The target is a bacterial 3-hydroxyacyl-[acyl-carrier-protein] dehydratase.

Target sequence: MEAILPHRDPFVLIDEVLELEPGRHVLARKTVRQDEWYLAGHFPGRPVMPGVLIVEAMAQTGAIAVLAEEENRGRLAFFAGIDDCRFKRVVEPGDELELACSLERVRGPIGRGRATAKVRGSLVARGLLTFAVER

Starting antibody Fv, numbered sequentially along each chain: VH: EVQLVQSGAEVKKPGESLKISCKGSGYTFTEGYIGWVRQMPGKGLEWMGMIHGLSSTAYYSEKFKVQVTISADKSISTAYLQWSSLKASDTAMYYCARASDFDPDYYDYWGQGTLVTVSS VL: DIVMTQTPLSLSVTPGQPASISCRSSQSLSPRRLEDDAHWYLQKPGQSPQLLIYETSNRASGVPDRFSGSGSGTDFTLKISRVEAEDVGVYYCMQDDDGIFTFGQGTKVEIK

Structure prediction before any mutation:
Amino acid sequence: MEAILPHRDPFVLIDEVLELEPGRHVLARKTVRQDEWYLAGHFPGRPVMPGVLIVEAMAQTGAIAVLAEEENRGRLAFFAGIDDCRFKRVVEPGDELELACSLERVRGPIGRGRATAKVRGSLVARGLLTFAVER
Amino acid sequence: EVQLVQSGAEVKKPGESLKISCKGSGYTFTEGYIGWVRQMPGKGLEWMGMIHGLSSTAYYSEKFKVQVTISADKSISTAYLQWSSLKASDTAMYYCARASDFDPDYYDYWGQGTLVTVSS
Amino acid sequence: DIVMTQTPLSLSVTPGQPASISCRSSQSLSPRRLEDDAHWYLQKPGQSPQLLIYETSNRASGVPDRFSGSGSGTDFTLKISRVEAEDVGVYYCMQDDDGIFTFGQGTKVEIK
């Protein structure tokens, strides 16, 4: 994972890559711990993972599939778009996120994929993510 | 186009094992779920469980959890429903149905059904 | 598991007249869900079920606009503005809750 994903502590939101087909699809997981830095303030007395950080976890997952391509190794991937994003369920401490991204089409340095986050098979969030690979 | 093609009708005796199949085509099998639904003669639809096409993680209705096994073979885009020992009360129509990864809360395509008859 | 209760269980309708089917879930959302939805399927005689309405109010591809869905919370409704002969069959509502799917008992619609 660290050989491909440039993100580092404290902004790594993925624990393990479970399946990887470079440029095609990726499956990863994340256990939301009780001591995650974002839970103390979101919200006091009602800890839930912020929706935008769920999207970030989905994006880090998708970035692995993009950056695993030989021509993209060692580069950064930036968000270029988030479309059709919906949140279906809240994520609480103790939940295990199953994070997936399937890349649809790549046009030069632009990658686009269908990304999902699930807990115990139930959809938490999904969106269409567009990545731009730095030259 | 998405298609789910199920194995043919089965006539069995109590105590026999059985494995029926559902083959998906026209979509990426590993980007979705196959669910199994029972319909007893003259009765309504009962959800039995489902399986993810990539992870092969199976989810079961509590009623069916110990009665059947759900499995998949992603190399041939096929899901299975299996009994180790059939009972006469297993006589029913069995449907498979697909839910996409992106919208997994409902079934958008259904197989033609497999009639299973269990009698002495 | 939730229980989905449909009313009526049987309907006899004169062609061209409206029909309405109610579906009620035994409980609202699990604590984690952000919205309630129900889905509707039609099983025509001798056929597999087919998706009719998804996420409460969206018609599936190829479904005529005489079909409409509505509802929230525990109460959902399917309406057919003008019943036609091809609409005969059994209508099922369905809801998922934490990966468990539950169908209503079904409503048989017949032409009178």

All structures and effects on binding here are computed from predicted models of the interface, not measured.

The first mutant puts R33L and G99Y into VL, and it is predicted to bind more weakly than the starting design, which remains the reference. In CDR-L1, Arg33 sits against the like-charged target Arg89. Leu33 instead lies along target Phe87 through Val90 and hydrogen bonds to the Lys88 backbone, the role VL Leu34 has in the reference. In CDR-L3, Tyr99 rests on target Ser122, where glycine made a backbone hydrogen bond. The pose moves, and VH Tyr33 and Tyr59 lose their packing. Either change could be responsible.

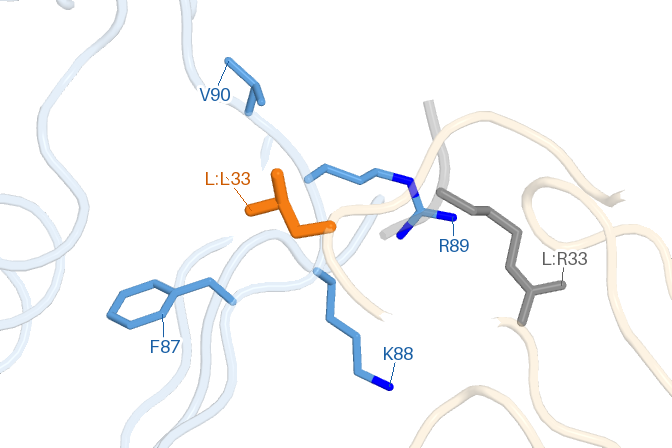
VL R33L beside target Phe87 through Val90, with the old binder laid onto the new pose, the old side chain gray, the new one orange and target residues blue. Only one of the repeated predictions is pictured each time, with dashes for its possible hydrogen bonds; only those that persist from model to model count as bonds in the text.

Pairing VH Y59F with VL R33S makes no real difference to predicted binding, so neither is kept. Phe59 in CDR-H2 covers target Arg120 and Gly121 just as tyrosine does, which suggests the hydroxyl is dispensable. VL Ser33 removes a positive charge beside target Arg89, but gives up the packing there and only grazes Lys88 and Arg89.

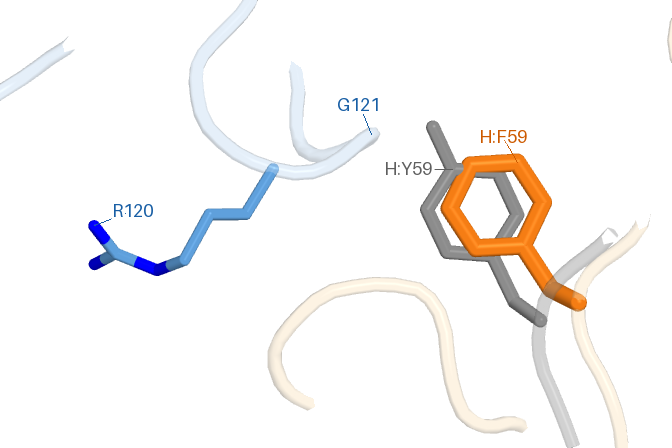
VH Y59F with target Arg120 and Gly121.

VH D103I with VL L34Y is computed to be strongly unfavorable, and the reference stands. Asp103 in CDR-H3 forms a salt bridge with target Arg126, whereas isoleucine can only lean against it. VL Tyr34 retains leucine's packing and backbone hydrogen bond, but nearby the salt bridges from VH Asp105 to target Arg89 and from VL Glu35 to target Lys88 disappear. Lost charge pairing and the larger ring may both contribute.

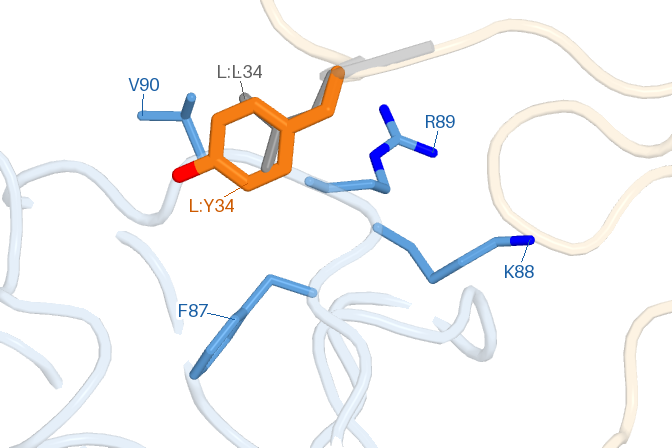
VL L34Y with target Phe87, Lys88, Arg89 and Val90.

On its own, VL L34W is predicted to weaken binding and is dropped. Tryptophan keeps the backbone hydrogen bond and the contact with target Phe87 and Lys88, but no longer covers Arg89 or Val90. Its neighbors suffer too: VL Arg32 stops packing against target Val90, and VL Glu35 loses its salt bridges to target Arg86 and Lys88. The indole is probably too bulky for the loop to lie as it does with leucine.

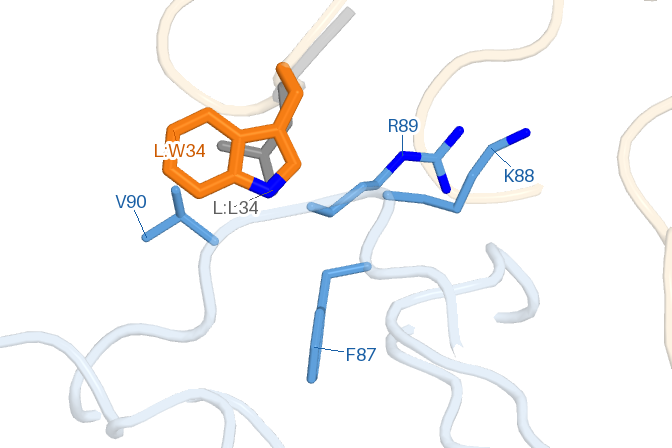
VL L34W against the target stretch from Phe87 to Val90.

With E31D and D105S in VH, computed binding is essentially unchanged, as is the reference. The shorter Asp31 in CDR-H1 still hydrogen bonds to target Ser102 but no longer pairs with Arg114. Ser105 in CDR-H3 gives up the aspartate's salt bridges to target Lys88 and Arg89. VL Asp97 and Asp98 take over from VL Asp96 at target Arg89, so the supply of nearby acids may cushion the loss.

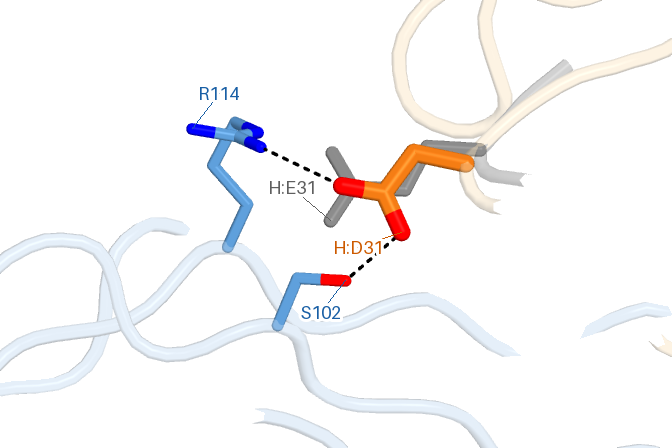
VH E31D with target Ser102 and Arg114.

VL R32N is computed to be neutral and is not carried forward. Arginine at this CDR-L1 position forms salt bridges with target Glu92 and Asp95, but also lies near the positive Arg120. Asparagine keeps the backbone hydrogen bond to target Val90 and hydrogen bonds to Glu92. Losing attraction and repulsion together may roughly balance out.

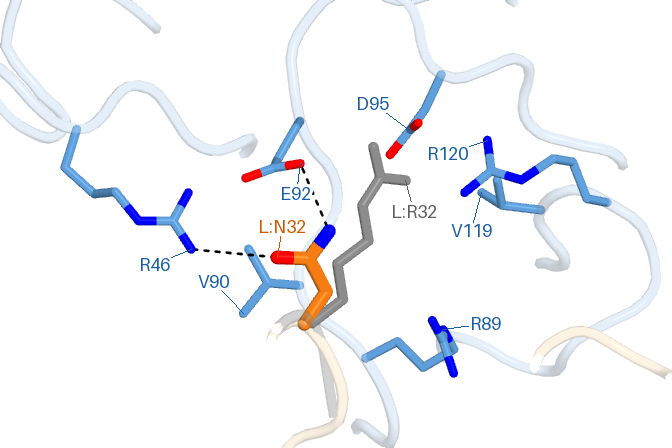
VL R32N among target residues including Val90, Glu92, Asp95 and Arg120.

The mutant carrying VH S100D and VL E35K is predicted to bind more tightly and becomes the reference. Ser100 in CDR-H3 has no consistent partner, while aspartate forms a salt bridge with target Arg114, and nearby VH Phe102 gains contact with target Thr116. VL Lys35 gives up glutamate's pairing with target Arg86 and Lys88, and VL Arg32 loses its salt bridges as well. The new acid looks the likelier source of the gain, although neither change is tested alone.

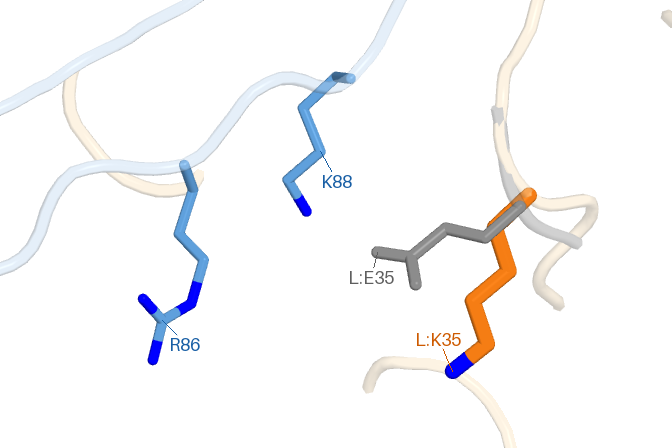
VL E35K with target Arg86 and Lys88.

VH L54T leaves predicted binding about level, so leucine stays. In the reference, this CDR-H2 residue rests on target Glu19 and His25, and the smaller threonine makes no lasting contact. Some packing by VH Glu31, Tyr33 and Tyr59 also goes. The contacts do not explain why these losses cost so little.

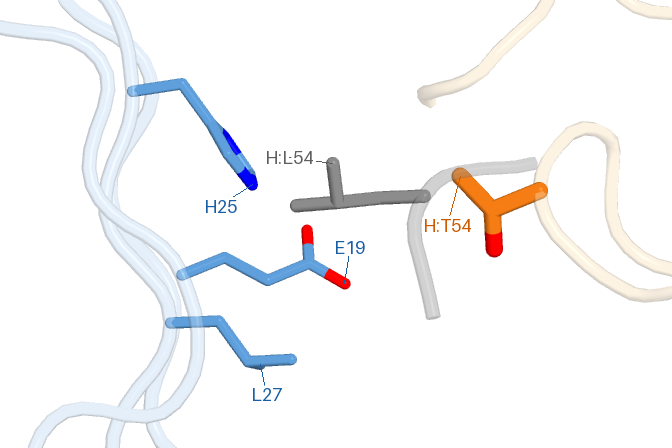
VH L54T with target Glu19, His25 and Leu27.

Combining VH H52G with VL K35E is computed to be favorable, and both enter the reference. His52 in CDR-H2 only brushes target Lys118, and glycine has no steady contact of its own. Around it, VH Tyr33 gains a hydrogen bond to target Glu98, VH Met50 reaches target Gly121, and VH Leu54 meets target Leu27, although target Lys118 loses polar contacts with VH Tyr33 and Asp101. Removing the ring may let these neighbors settle. The restored VL Glu35 is only loosely in touch with target Arg86 and Lys88, but its charge suits them, so the credit cannot be divided.

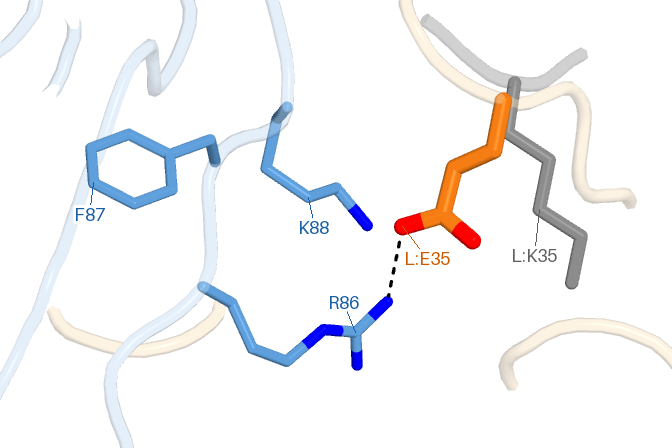
VL K35E with target Arg86, Phe87 and Lys88.

VH Y59T together with VL L34Y is predicted to bind more weakly and is set aside. Threonine loses the contact with target Arg120 and Gly121 that either aromatic ring provides, and VH Met50 also leaves Gly121. VL Tyr34 again reproduces leucine's contacts. The missing VH ring is the more visible loss, but Tyr34 appears in an earlier unfavorable mutant and may share the blame.

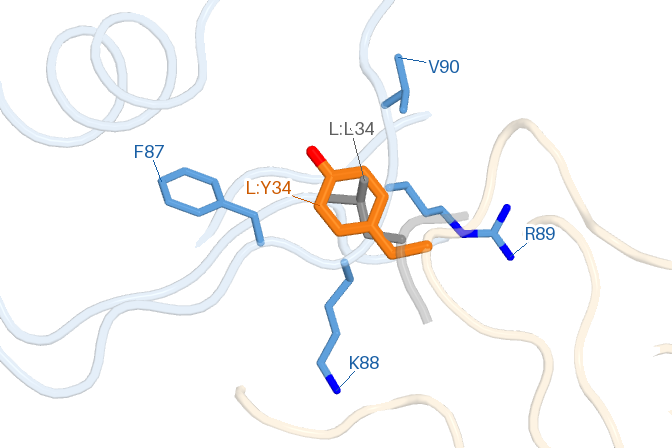
VL L34Y alongside target Phe87 through Val90.

For VL R33L with VL G99L, the computed effect is unfavorable, and the reference holds. Leu33 removes the like charge near target Arg89 and again takes up the Phe87 to Val90 site normally held by VL Leu34, suggesting that the loop slips by a residue. VL Leu99 touches target Gly121 in place of glycine's backbone hydrogen bond to Ser122. Since both Leu33 mutants also replace Gly99, a slipped loop cannot be separated from the cost of losing glycine.

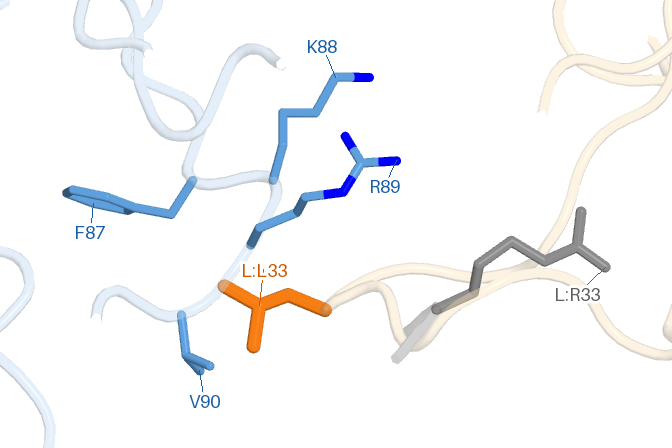
VL R33L with target Phe87 through Val90, the old binder overlaid on the new pose.

VH F102I plus VL R33K gives weaker predicted binding, and neither is retained. Phe102 in CDR-H3 spreads across target strand residues Arg114, Arg126, Gly127 and Leu128, with a backbone hydrogen bond to Arg126. Isoleucine picks up target Thr116 but loses Gly127, Leu128 and that bond. VL Lys33 keeps a positive charge beside target Arg89, and some salt bridges elsewhere drop out. The lysine change is conservative, so loss of the broad, flat ring is the more plausible cause.

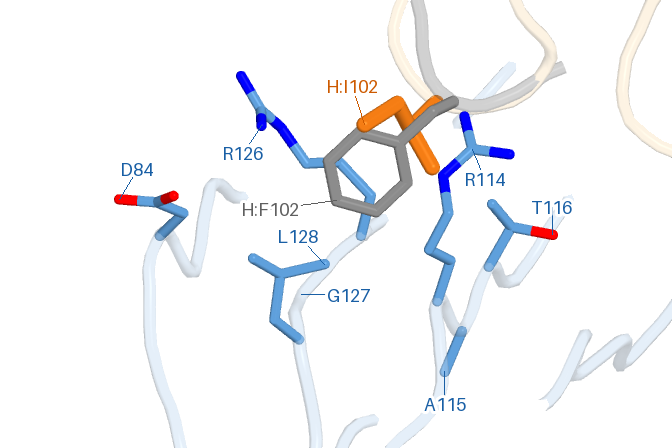
VH F102I among target residues including Arg114, Thr116, Arg126, Gly127 and Leu128.

VH P104M with VL D96E is predicted to bind about as well as the reference and does not replace it. Met104 in CDR-H3 contacts target Lys118 and Leu123, as proline does. In CDR-L3, Glu96 exchanges aspartate's salt bridge to target Arg89 for a hydrogen bond to Ser122. Meanwhile VH Asp101 moves its salt bridge from target Arg114 to Lys118 and loses its backbone hydrogen bond to that lysine.

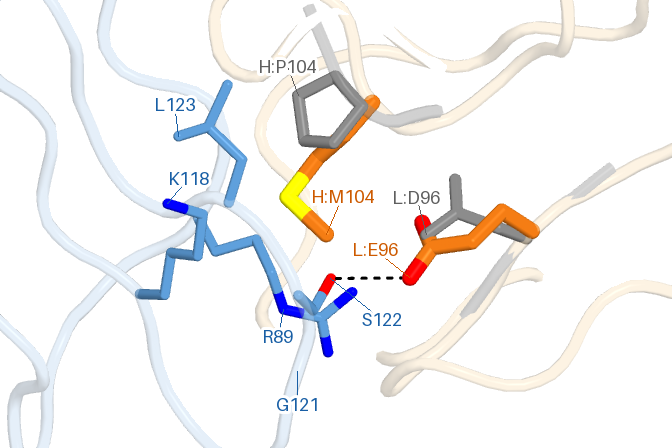
VH P104M and VL D96E with target Arg89, Lys118, Gly121, Ser122 and Leu123.

VL D96E alone is predicted to bind more tightly and becomes the reference. The longer acid again trades target Arg89 for Ser122, while VL Gly99 loses its own bond to that serine and some salt bridges elsewhere lapse. Glutamate's reach may suit this spot, though the contacts do not fully account for the gain. Comparison with the previous mutant suggests that VH Met104 cancels the benefit, perhaps because proline helps hold CDR-H3 in shape.

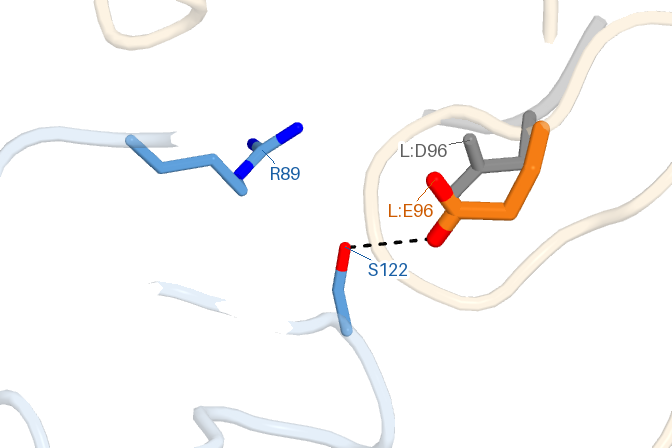
VL D96E with target Arg89 and Ser122.

Introducing S55Y and D101Y into VH is computed to be unfavorable, so both are left out. Ser55 in CDR-H2 hardly reaches target Leu27 and Glu98, whereas tyrosine presses against both and hydrogen bonds to Glu98. Tyr101 in CDR-H3 lies on target Ser102, Arg114 and Thr116 and adds hydrogen bonds to the target backbone. However, aspartate's salt bridge to Arg114 is gone, as is the backbone bond from VH Phe102 to target Arg126. The extra contact apparently does not repay those losses or the added bulk.

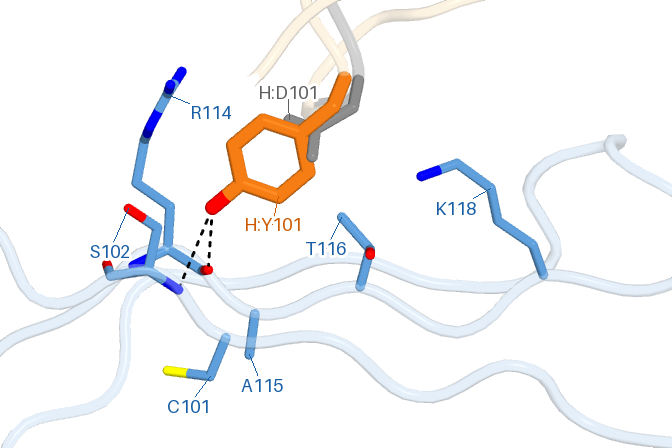
VH D101Y among target residues including Ser102, Arg114, Thr116 and Lys118.

The best design overall carries VH H52G, VH S100D and VL D96E, with VL Glu35 back as it began. It is predicted to bind much more tightly than the start.

Final sequence: VH: EVQLVQSGAEVKKPGESLKISCKGSGYTFTEGYIGWVRQMPGKGLEWMGMIGGLSSTAYYSEKFKVQVTISADKSISTAYLQWSSLKASDTAMYYCARADDFDPDYYDYWGQGTLVTVSS VL: DIVMTQTPLSLSVTPGQPASISCRSSQSLSPRRLEDDAHWYLQKPGQSPQLLIYETSNRASGVPDRFSGSGSGTDFTLKISRVEAEDVGVYYCMQEDDGIFTFGQGTKVEIK

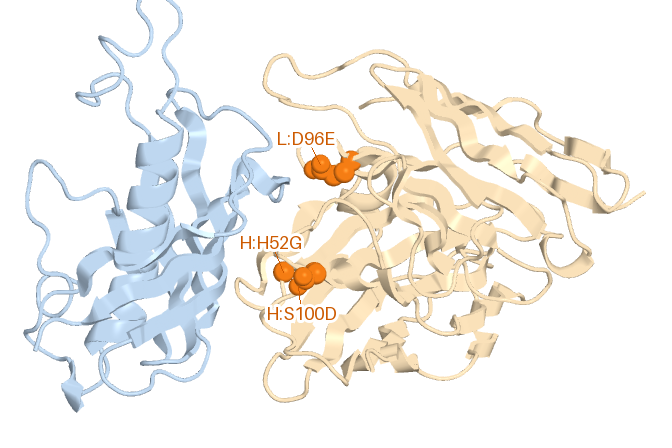
The whole final complex, with the target pale blue, the binder pale orange and side chains that differ from the start as orange spheres.

Against this largely basic surface, the predictions favor acidic loops arranged around a few well-fitted hydrophobic residues. VH Glu31, Asp100 and Asp101 gather at target Arg114, and VH Asp103 pairs with target Arg126. VL Glu35, Glu55, Asp97 and Asp98 meet target Arg86, Lys88, Arg89 and Arg120. At VL position 96, glutamate reaching target Ser122 is preferred over aspartate.

For packing, the clearest preference is leucine at VL position 34, lying along target Phe87 to Val90 with its backbone bonded to Lys88. Paired changes also point to phenylalanine at VH 102, an aromatic ring at VH 59, proline at VH 104, and glycine at VH 52 and VL 99. VH 54 and VL 32 tolerate the smaller polar residues tried there.

The predictions argue against large aromatics at VL 34 and against leucine at VL 33 combined with a bulky residue at VL 99. More tentatively, they also disfavor giving up the acids at VH 101 and 103 for extra packing.